# Designing an antibody against an acyl carrier protein

The surface this antibody Fv covers is a patch of helices and connecting loops on an acyl carrier protein from Myxococcota.

Target sequence: MTREEFQANIIQYLATQASLPEGWSCGPKENLFDLGVLESFDLPRLVAHIERMLDRRADLKSRRSEVFFTLDTMYEAFVGASKEGSCAP

Starting design: VH: EVQLVESGGGLVQPGGSLRLSCAASGFTISSNPMTWVRQAPGKGLEWVSVIYDPDYINYADSVKGRFTISRHNSKNTLFLQMNSLRAEDTAVYYCARPGSGKQPDVWGQGTTVTVSS VL: DIQMTQSPSSLSASVGDRVTITCRASQSIDIFLNWYQQKPGKAPKLLIFAASRRQTGAPSRFSGSGSGTDFTLTISSLQPEDFATYYCQQLDLNLSSTFGQGTKLEIK

Co-folded model of the target and the binder:
Amino acid sequence: MTREEFQANIIQYLATQASLPEGWSCGPKENLFDLGVLESFDLPRLVAHIERMLDRRADLKSRRSEVFFTLDTMYEAFVGASKEGSCAP
Amino acid sequence: EVQLVESGGGLVQPGGSLRLSCAASGFTISSNPMTWVRQAPGKGLEWVSVIYDPDYINYADSVKGRFTISRHNSKNTLFLQMNSLRAEDTAVYYCARPGSGKQPDVWGQGTTVTVSS
Amino acid sequence: DIQMTQSPSSLSASVGDRVTITCRASQSIDIFLNWYQQKPGKAPKLLIFAASRRQTGAPSRFSGSGSGTDFTLTISSLQPEDFATYYCQQLDLNLSSTFGQGTKLEIK
């Protein structure tokens, strides 16, 4: 899955789950927690969504919040890590 | 108005069972994470359990294997089945929808469970 | 297994005082820390989430700071309604949680 395909999917997911305005988007380096579109209670559902999208499991522990800071960090952790082995950032 | 109301607390002997209920109004429990938090008399808060869609369920180690969280979506009601109760389970039990930047937290009034011979 | 330790366990203060309460995690929890207020006989109420973000309706005199293992709740000018017990709470990616033991804030 390409960076653009992954990040577009996440943008669509966030817009739907957080009830964001129609046509909402964000840059790949914008902090999603600072924007208020992600919070700690959103993360388990987001991880489950990513696992379904990639058709594989990710073993993420609660202490890796930086994985979810931006679209870029998510891509590197979930897609980039698979090229190098584990799902760790 | 968003509201949670717990019921089912009472006095029970060690080894007994109780089922707590938490009726929600003003929001849909199936669309939200829902938790149980307890507080022993004169003590601090203790997280007990969580249920989240898509059916993530987790428990504190102190209750794992004895307590079961569940919900009835058609009744908009959260449950906590408590088995093999011990004296240390004596507490006020709160159900809660955890807060977020999108929504405030919602807590019930609590229901009291006393485990005593 | 993460332990949350609050300091102090209790303190006395006067209306108008600046109050600082700390919470320390046994390992990094990044920003996934909440602060709650609880008055006697009442359910807790969320004040601060994500370490520093004020919940809607929380008075602006409450602020949170910190990341990693060390966190602070500050009340800039204590009001009579602020005498309560305060709890920090860590929250992991699986929604598992641990509360600190609490800090009781009493009127001097």

All structures and binding outcomes here are computed, not measured. Numbering is sequential along each chain. Binder residues are marked VH or VL, and unmarked residues are the target's. Each mutant is built on and compared with the reference, the best design so far.

## Around Asp42, Phe41 and Leu43

Q: Is predicted binding tighter, looser or the same with VH lysine 102 to arginine, VL aspartate 30 to serine and VL leucine 93 to isoleucine?

A: Tighter, and this mutant becomes the reference. The pose shifts. VH Arg102 keeps the Asp42 salt bridge and adds a hydrogen bond to Val37's backbone, plausibly through arginine's extra donors. VL Ser30 bonds to Glu66 instead of Ser65, while VL Ile93 retains Leu43, Leu60 and Phe68. No single change can claim the gain.

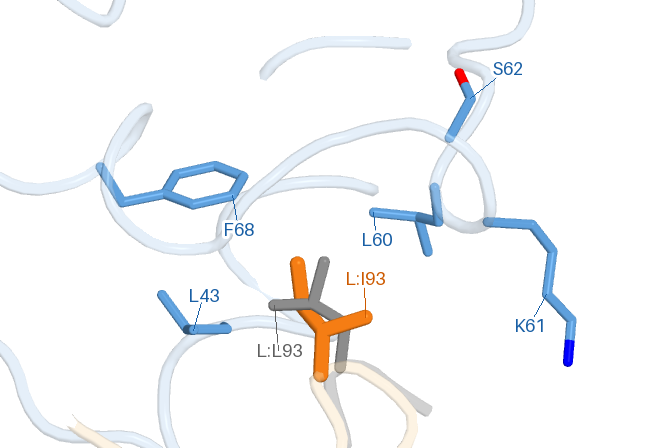
VL leucine 93 to isoleucine beside Leu43, Leu60 and Phe68, with the old side chain gray, the new orange and target residues blue. Throughout, dashed lines are the polar contacts of just the one model drawn; a bond that most other predictions lack is treated as absent in the text.

Q: Would VH tyrosine 56 to asparagine, VL arginine 54 to leucine and VL leucine 91 to isoleucine cost grip?

A: No, predicted grip stays about the same, and the reference stands. VH Asn56 still meets Pro44, VL Ile91 still meets Phe41, and VL position 54 makes no lasting contact either way.

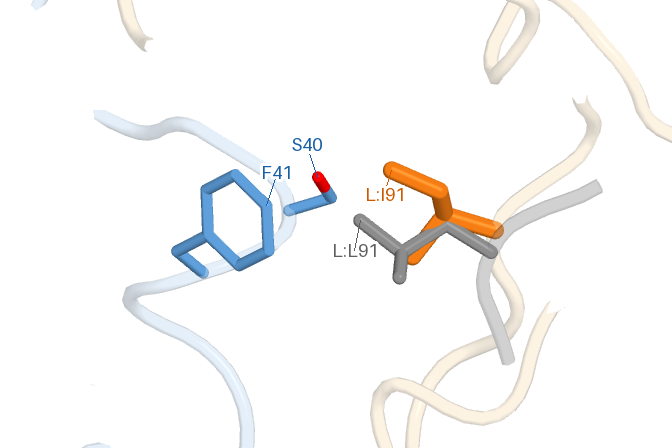
VL leucine 91 to isoleucine beside Ser40 and Phe41.

Q: Do VH proline 98 to alanine, VL phenylalanine 32 to isoleucine and VL leucine 91 to isoleucine make a weaker binder?

A: Yes, it is predicted weaker, with no reliable pose. In the reference, VH Pro98 touches Phe41 and VL Phe32 lies against Phe33 and Phe69. Since VL Ile91 was tolerated earlier, shrinking the other two is the likelier cause.

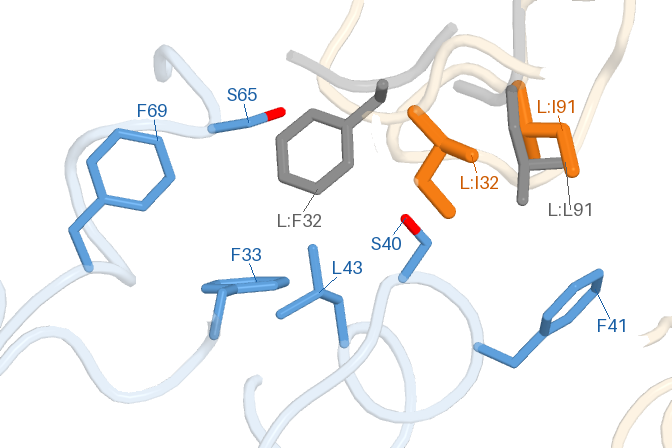
VL phenylalanine 32 and leucine 91, each to isoleucine, overlaid on the reference pose near Phe33, Phe41 and Phe69.

Q: Estimate the effect on binding of VH aspartate 53 to glutamate, VL phenylalanine 32 to tyrosine and VL isoleucine 93 to methionine.

A: They are expected to impair it. The original residues pair with Arg45 and cover hydrophobic surface around Phe33 and Leu43. Longer replacements may fit poorly, but no dependable structure shows how.

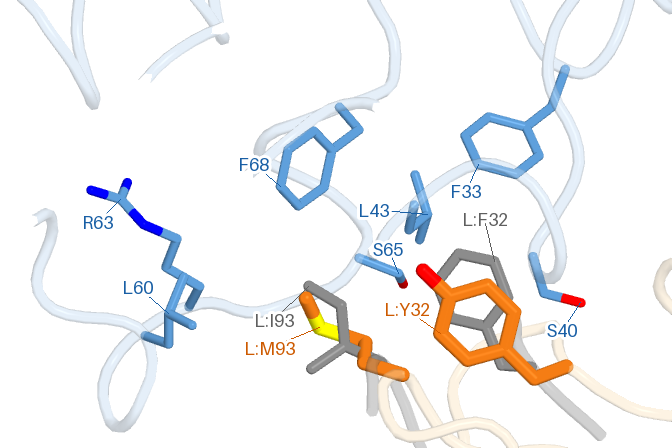
VL isoleucine 93 to methionine and phenylalanine 32 to tyrosine near Phe33, Leu43 and Phe68.

Q: What is the verdict on VH proline 33 to isoleucine with VL leucine 91 to arginine?

A: Looser predicted binding. Both positions still touch Phe41, but VH Asp53 loses its salt bridge to Arg45. That loss, or a charge placed against an aromatic ring, may be responsible.

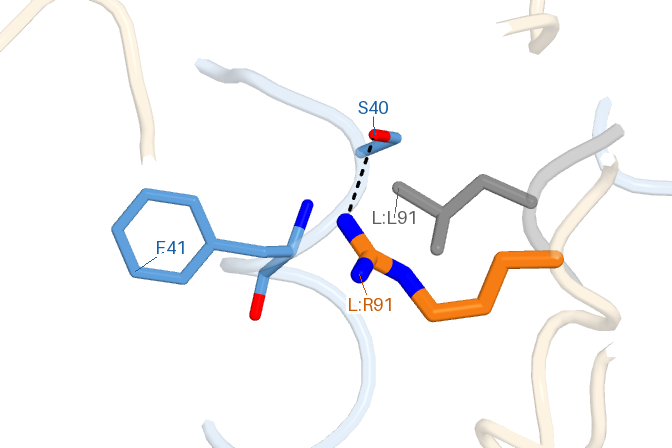
VL leucine 91 to arginine beside Ser40 and Phe41.

## The VH loops facing Arg45 and Glu39

Q: Would the binder lose grip with VH tyrosine 52 to aspartate and VH glutamine 103 to valine?

A: No, its modelled grip tightens, and both changes carry forward. VH Asp52 forms a salt bridge with Arg45, where tyrosine only rested against it. VH Tyr56 and the VH Ile57 backbone also reach Lys61. VH Val103 has no stable contact, so the aspartate seems the likelier contributor.

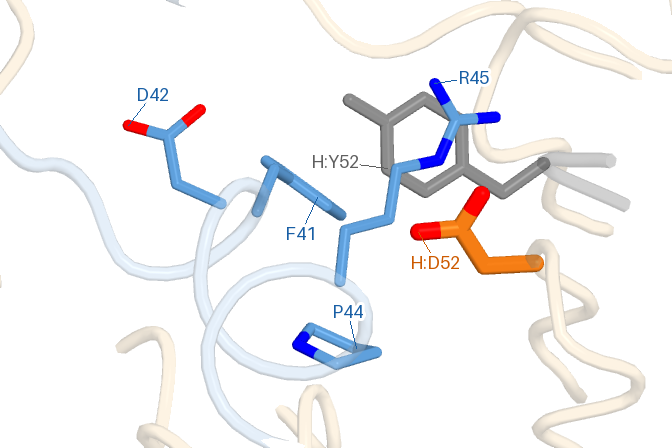
VH tyrosine 52 to aspartate near Pro44 and Arg45.

Q: Do VH aspartate 53 to asparagine and VH serine 100 to glycine weaken the binder?

A: Yes, the prediction is weaker. Neutral VH Asn53 trades the Arg45 salt bridge for a backbone hydrogen bond, the pose shifts, and the Lys61 contacts disappear. VH position 100 only grazes Glu39 either way.

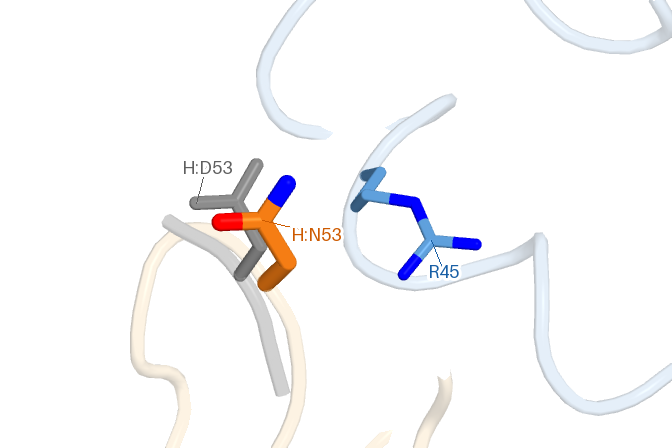
VH aspartate 53 to asparagine beside Arg45, with the reference overlaid on the new pose.

Q: Should VH serine 31 to threonine with VH serine 100 to glycine improve, impair or maintain binding?

A: Impair it, by prediction. VH Thr31 keeps the backbone bond to Arg45, and VH Gly100 hardly meets the target. The Lys61 contacts vanish again, though nothing at the changed sites explains why.

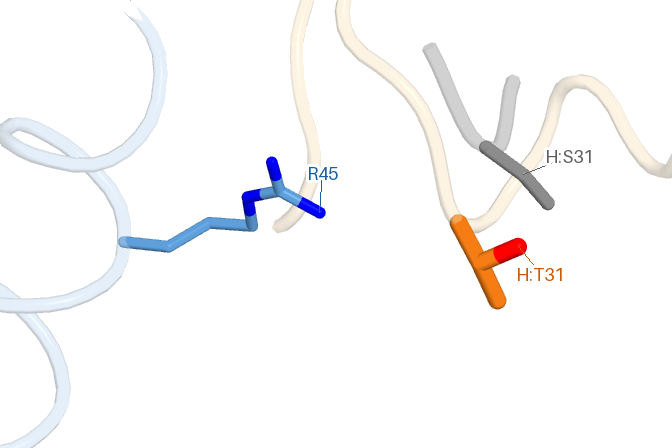
VH serine 31 to threonine beside Arg45.

Q: Give a verdict on VH aspartate 53 to asparagine with VH tyrosine 56 to asparagine.

A: Computed binding is looser. The VH Asp53 salt bridge goes, and VH Asn56 keeps Pro44 but loses Leu60 and Lys61. That asparagine was tolerated when the tyrosine touched only Pro44, so the ring may matter more now, or the lost charge may dominate.

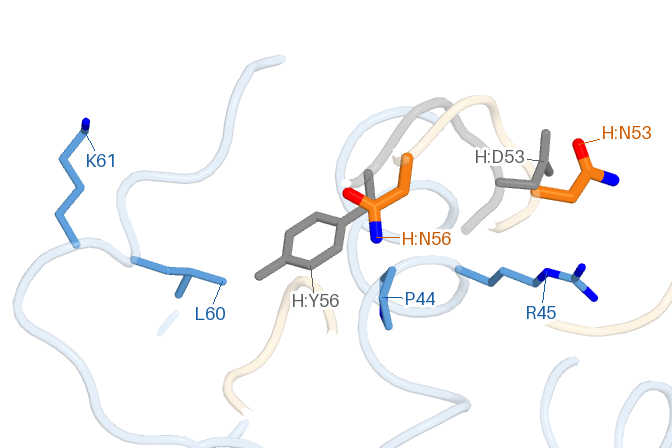
VH tyrosine 56 and aspartate 53, each to asparagine, near Pro44, Arg45, Leu60 and Lys61.

Q: Would VH glycine 101 to aspartate and VH arginine 102 to glutamate loosen the grip?

A: Yes, predicted grip loosens greatly, and no trustworthy pose emerges. In the reference, the VH Gly101 backbone bonds to Glu39, and VH Arg102 pairs with Glu39 and Asp42. Two new acids probably repel this acidic patch.

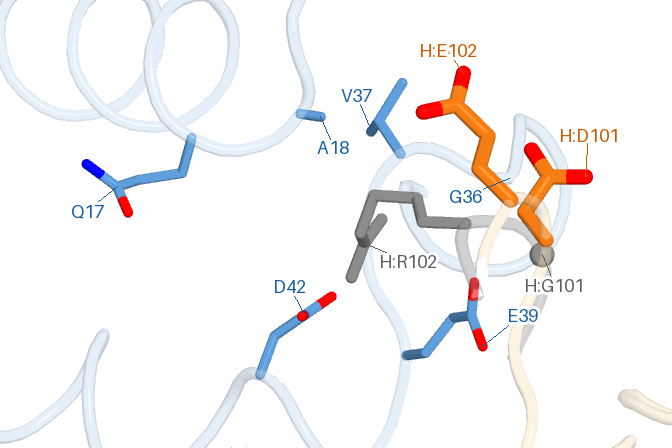
VH arginine 102 to glutamate and glycine 101 to aspartate, overlaid on the reference pose near Glu39 and Asp42.

## Along the helix from Ser40 to Arg45

Q: Do VL phenylalanine 49 to tryptophan and VL isoleucine 93 to valine give a weaker binder?

A: Yes, it is modelled as weaker. VL Trp49 presses on Glu39, which phenylalanine only brushed, while the shorter VL Val93 loses Arg63. Either crowding a charge or thinner packing could account for it.

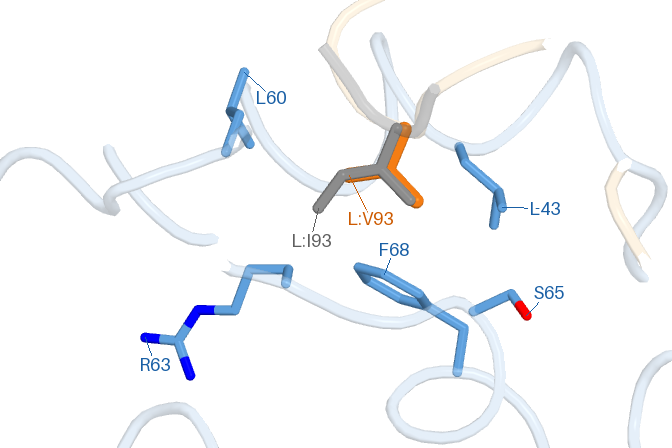
VL isoleucine 93 to valine near Leu43, Arg63 and Phe68, with the reference overlaid on the new pose.

Q: Estimate how VH aspartate 52 to serine and VH proline 54 to valine affect binding.

A: Predicted binding improves greatly, making this the new reference. VH Ser52 gives up an Arg45 salt bridge and settles against Pro44. VH Val54 covers Pro44 and Arg45, where proline made no lasting contact. With VH Asp53 still pairing with Arg45, close packing may be worth more than a second acid.

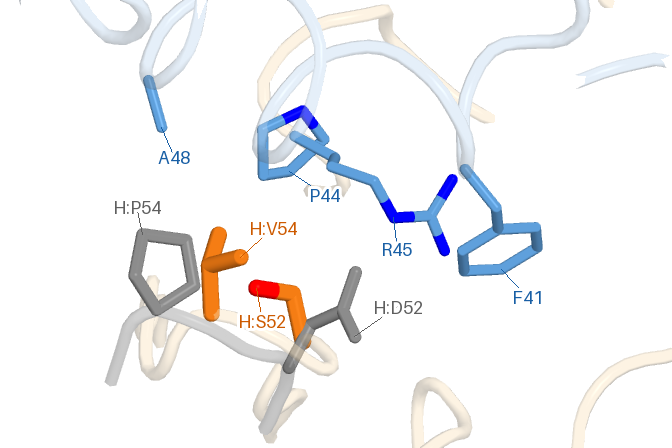
VH aspartate 52 to serine and proline 54 to valine near Pro44 and Arg45.

Q: Tighter, looser or the same with VH aspartate 53 to asparagine and VL arginine 53 to lysine?

A: Looser, as computed. VL Lys53 gains a hydrogen bond to Phe33's backbone, but VH Asn53 scarcely reaches Arg45, and VH Ile57 and VH Asn58 release Lys61. The missing salt bridge is again a suspect.

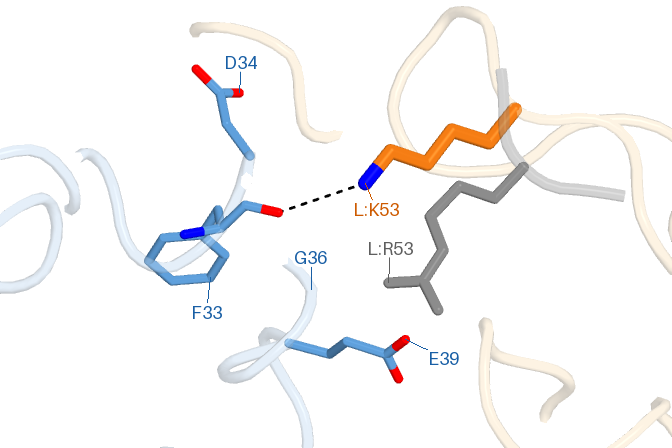
VL arginine 53 to lysine near Phe33, Gly36 and Glu39.

Q: Would a mutant with VH arginine 102 to leucine and VL isoleucine 93 to phenylalanine lose grip?

A: Yes, its grip is expected to loosen. VH Leu102 cannot make arginine's bonds to Val37 and Asp42. VL Phe93 adds Phe33 and Phe69 while losing Arg64, which apparently does not compensate.

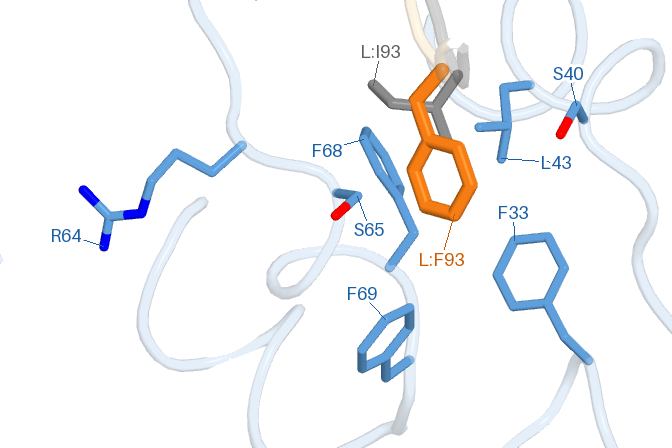
VL isoleucine 93 to phenylalanine among Phe33, Leu43, Phe68 and Phe69.

Q: Is the binder weaker with VL isoleucine 93 to threonine and VL leucine 95 to phenylalanine?

A: Yes, it is predicted to be much weaker. VL Thr93 loses Arg64 and Phe68, suggesting that a small polar residue suits this site poorly. VL Phe95 keeps leucine's partners, Ser40, Phe41 and Pro44, though its bulk could also hurt.

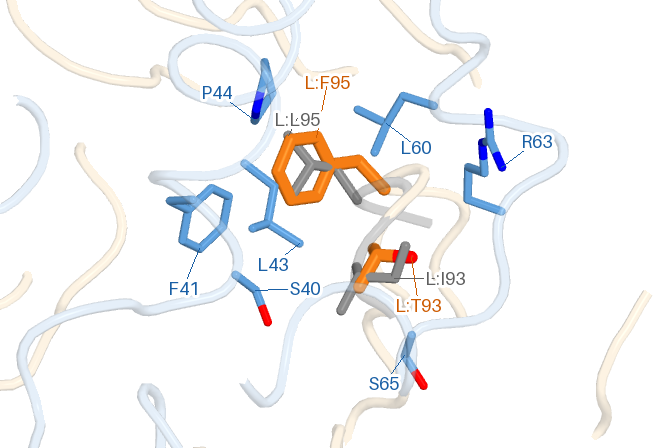
VL isoleucine 93 to threonine and leucine 95 to phenylalanine near Phe41, Leu43 and Pro44.

Q: Do VH serine 52 to aspartate and VH aspartate 53 to asparagine improve, impair or maintain binding?

A: They sharply impair predicted binding. VH Asn53 keeps only a hydrogen bond to Arg45. VH Asp52 loses Pro44 without recovering its earlier salt bridge, and VH Val54 leaves Pro44 too. The acid's placement seems to matter, since net charge is unchanged.

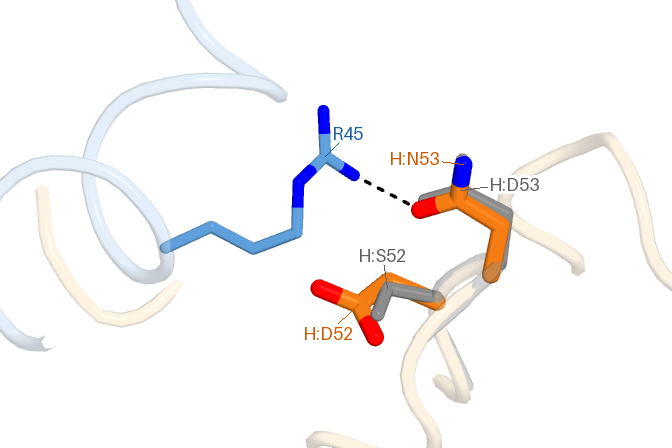
VH aspartate 53 to asparagine and serine 52 to aspartate beside Arg45, with the reference overlaid on the new pose.

## The whole interface

The best design carries VH Ser52, VH Val54, VH Arg102, VH Val103, VL Ser30 and VL Ile93. It is predicted to bind far better than the start, with moderate confidence in the modelled interface.

Final design: VH: EVQLVESGGGLVQPGGSLRLSCAASGFTISSNPMTWVRQAPGKGLEWVSVISDVDYINYADSVKGRFTISRHNSKNTLFLQMNSLRAEDTAVYYCARPGSGRVPDVWGQGTTVTVSS VL: DIQMTQSPSSLSASVGDRVTITCRASQSISIFLNWYQQKPGKAPKLLIFAASRRQTGAPSRFSGSGSGTDFTLTISSLQPEDFATYYCQQLDINLSSTFGQGTKLEIK

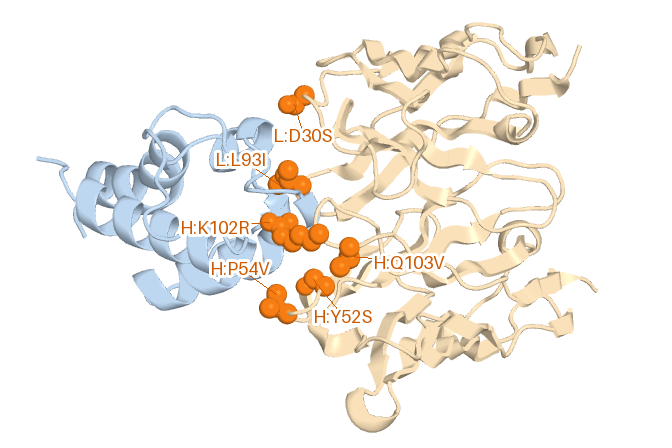
The final complex, with the target pale blue, the binder pale orange and side chains that differ from the start as orange spheres.

The predictions favor a hydrophobic center flanked by matched charges, although changes came in groups, so individual roles are inferred. VH Pro33, VH Pro98, VL Leu91 and VL Leu95 surround Phe41. Aromatic VL Phe32 meets Phe33 and Phe69, and branched VL Ile93 meets Leu43 and Phe68.

On one flank, they favor arginine at VH 102 for Asp42, with VH Gly101 offering its backbone to Glu39. On the other, they favor aspartate at VH 53 for Arg45, compact VH Ser52 and VH Val54 against Pro44, and VH Tyr56 reaching Lys61. They disfavor acids at VH 101 and 102, neutralizing VH Asp53 or VH Arg102, a charge at VL 91, and smaller or polar residues at VL 93.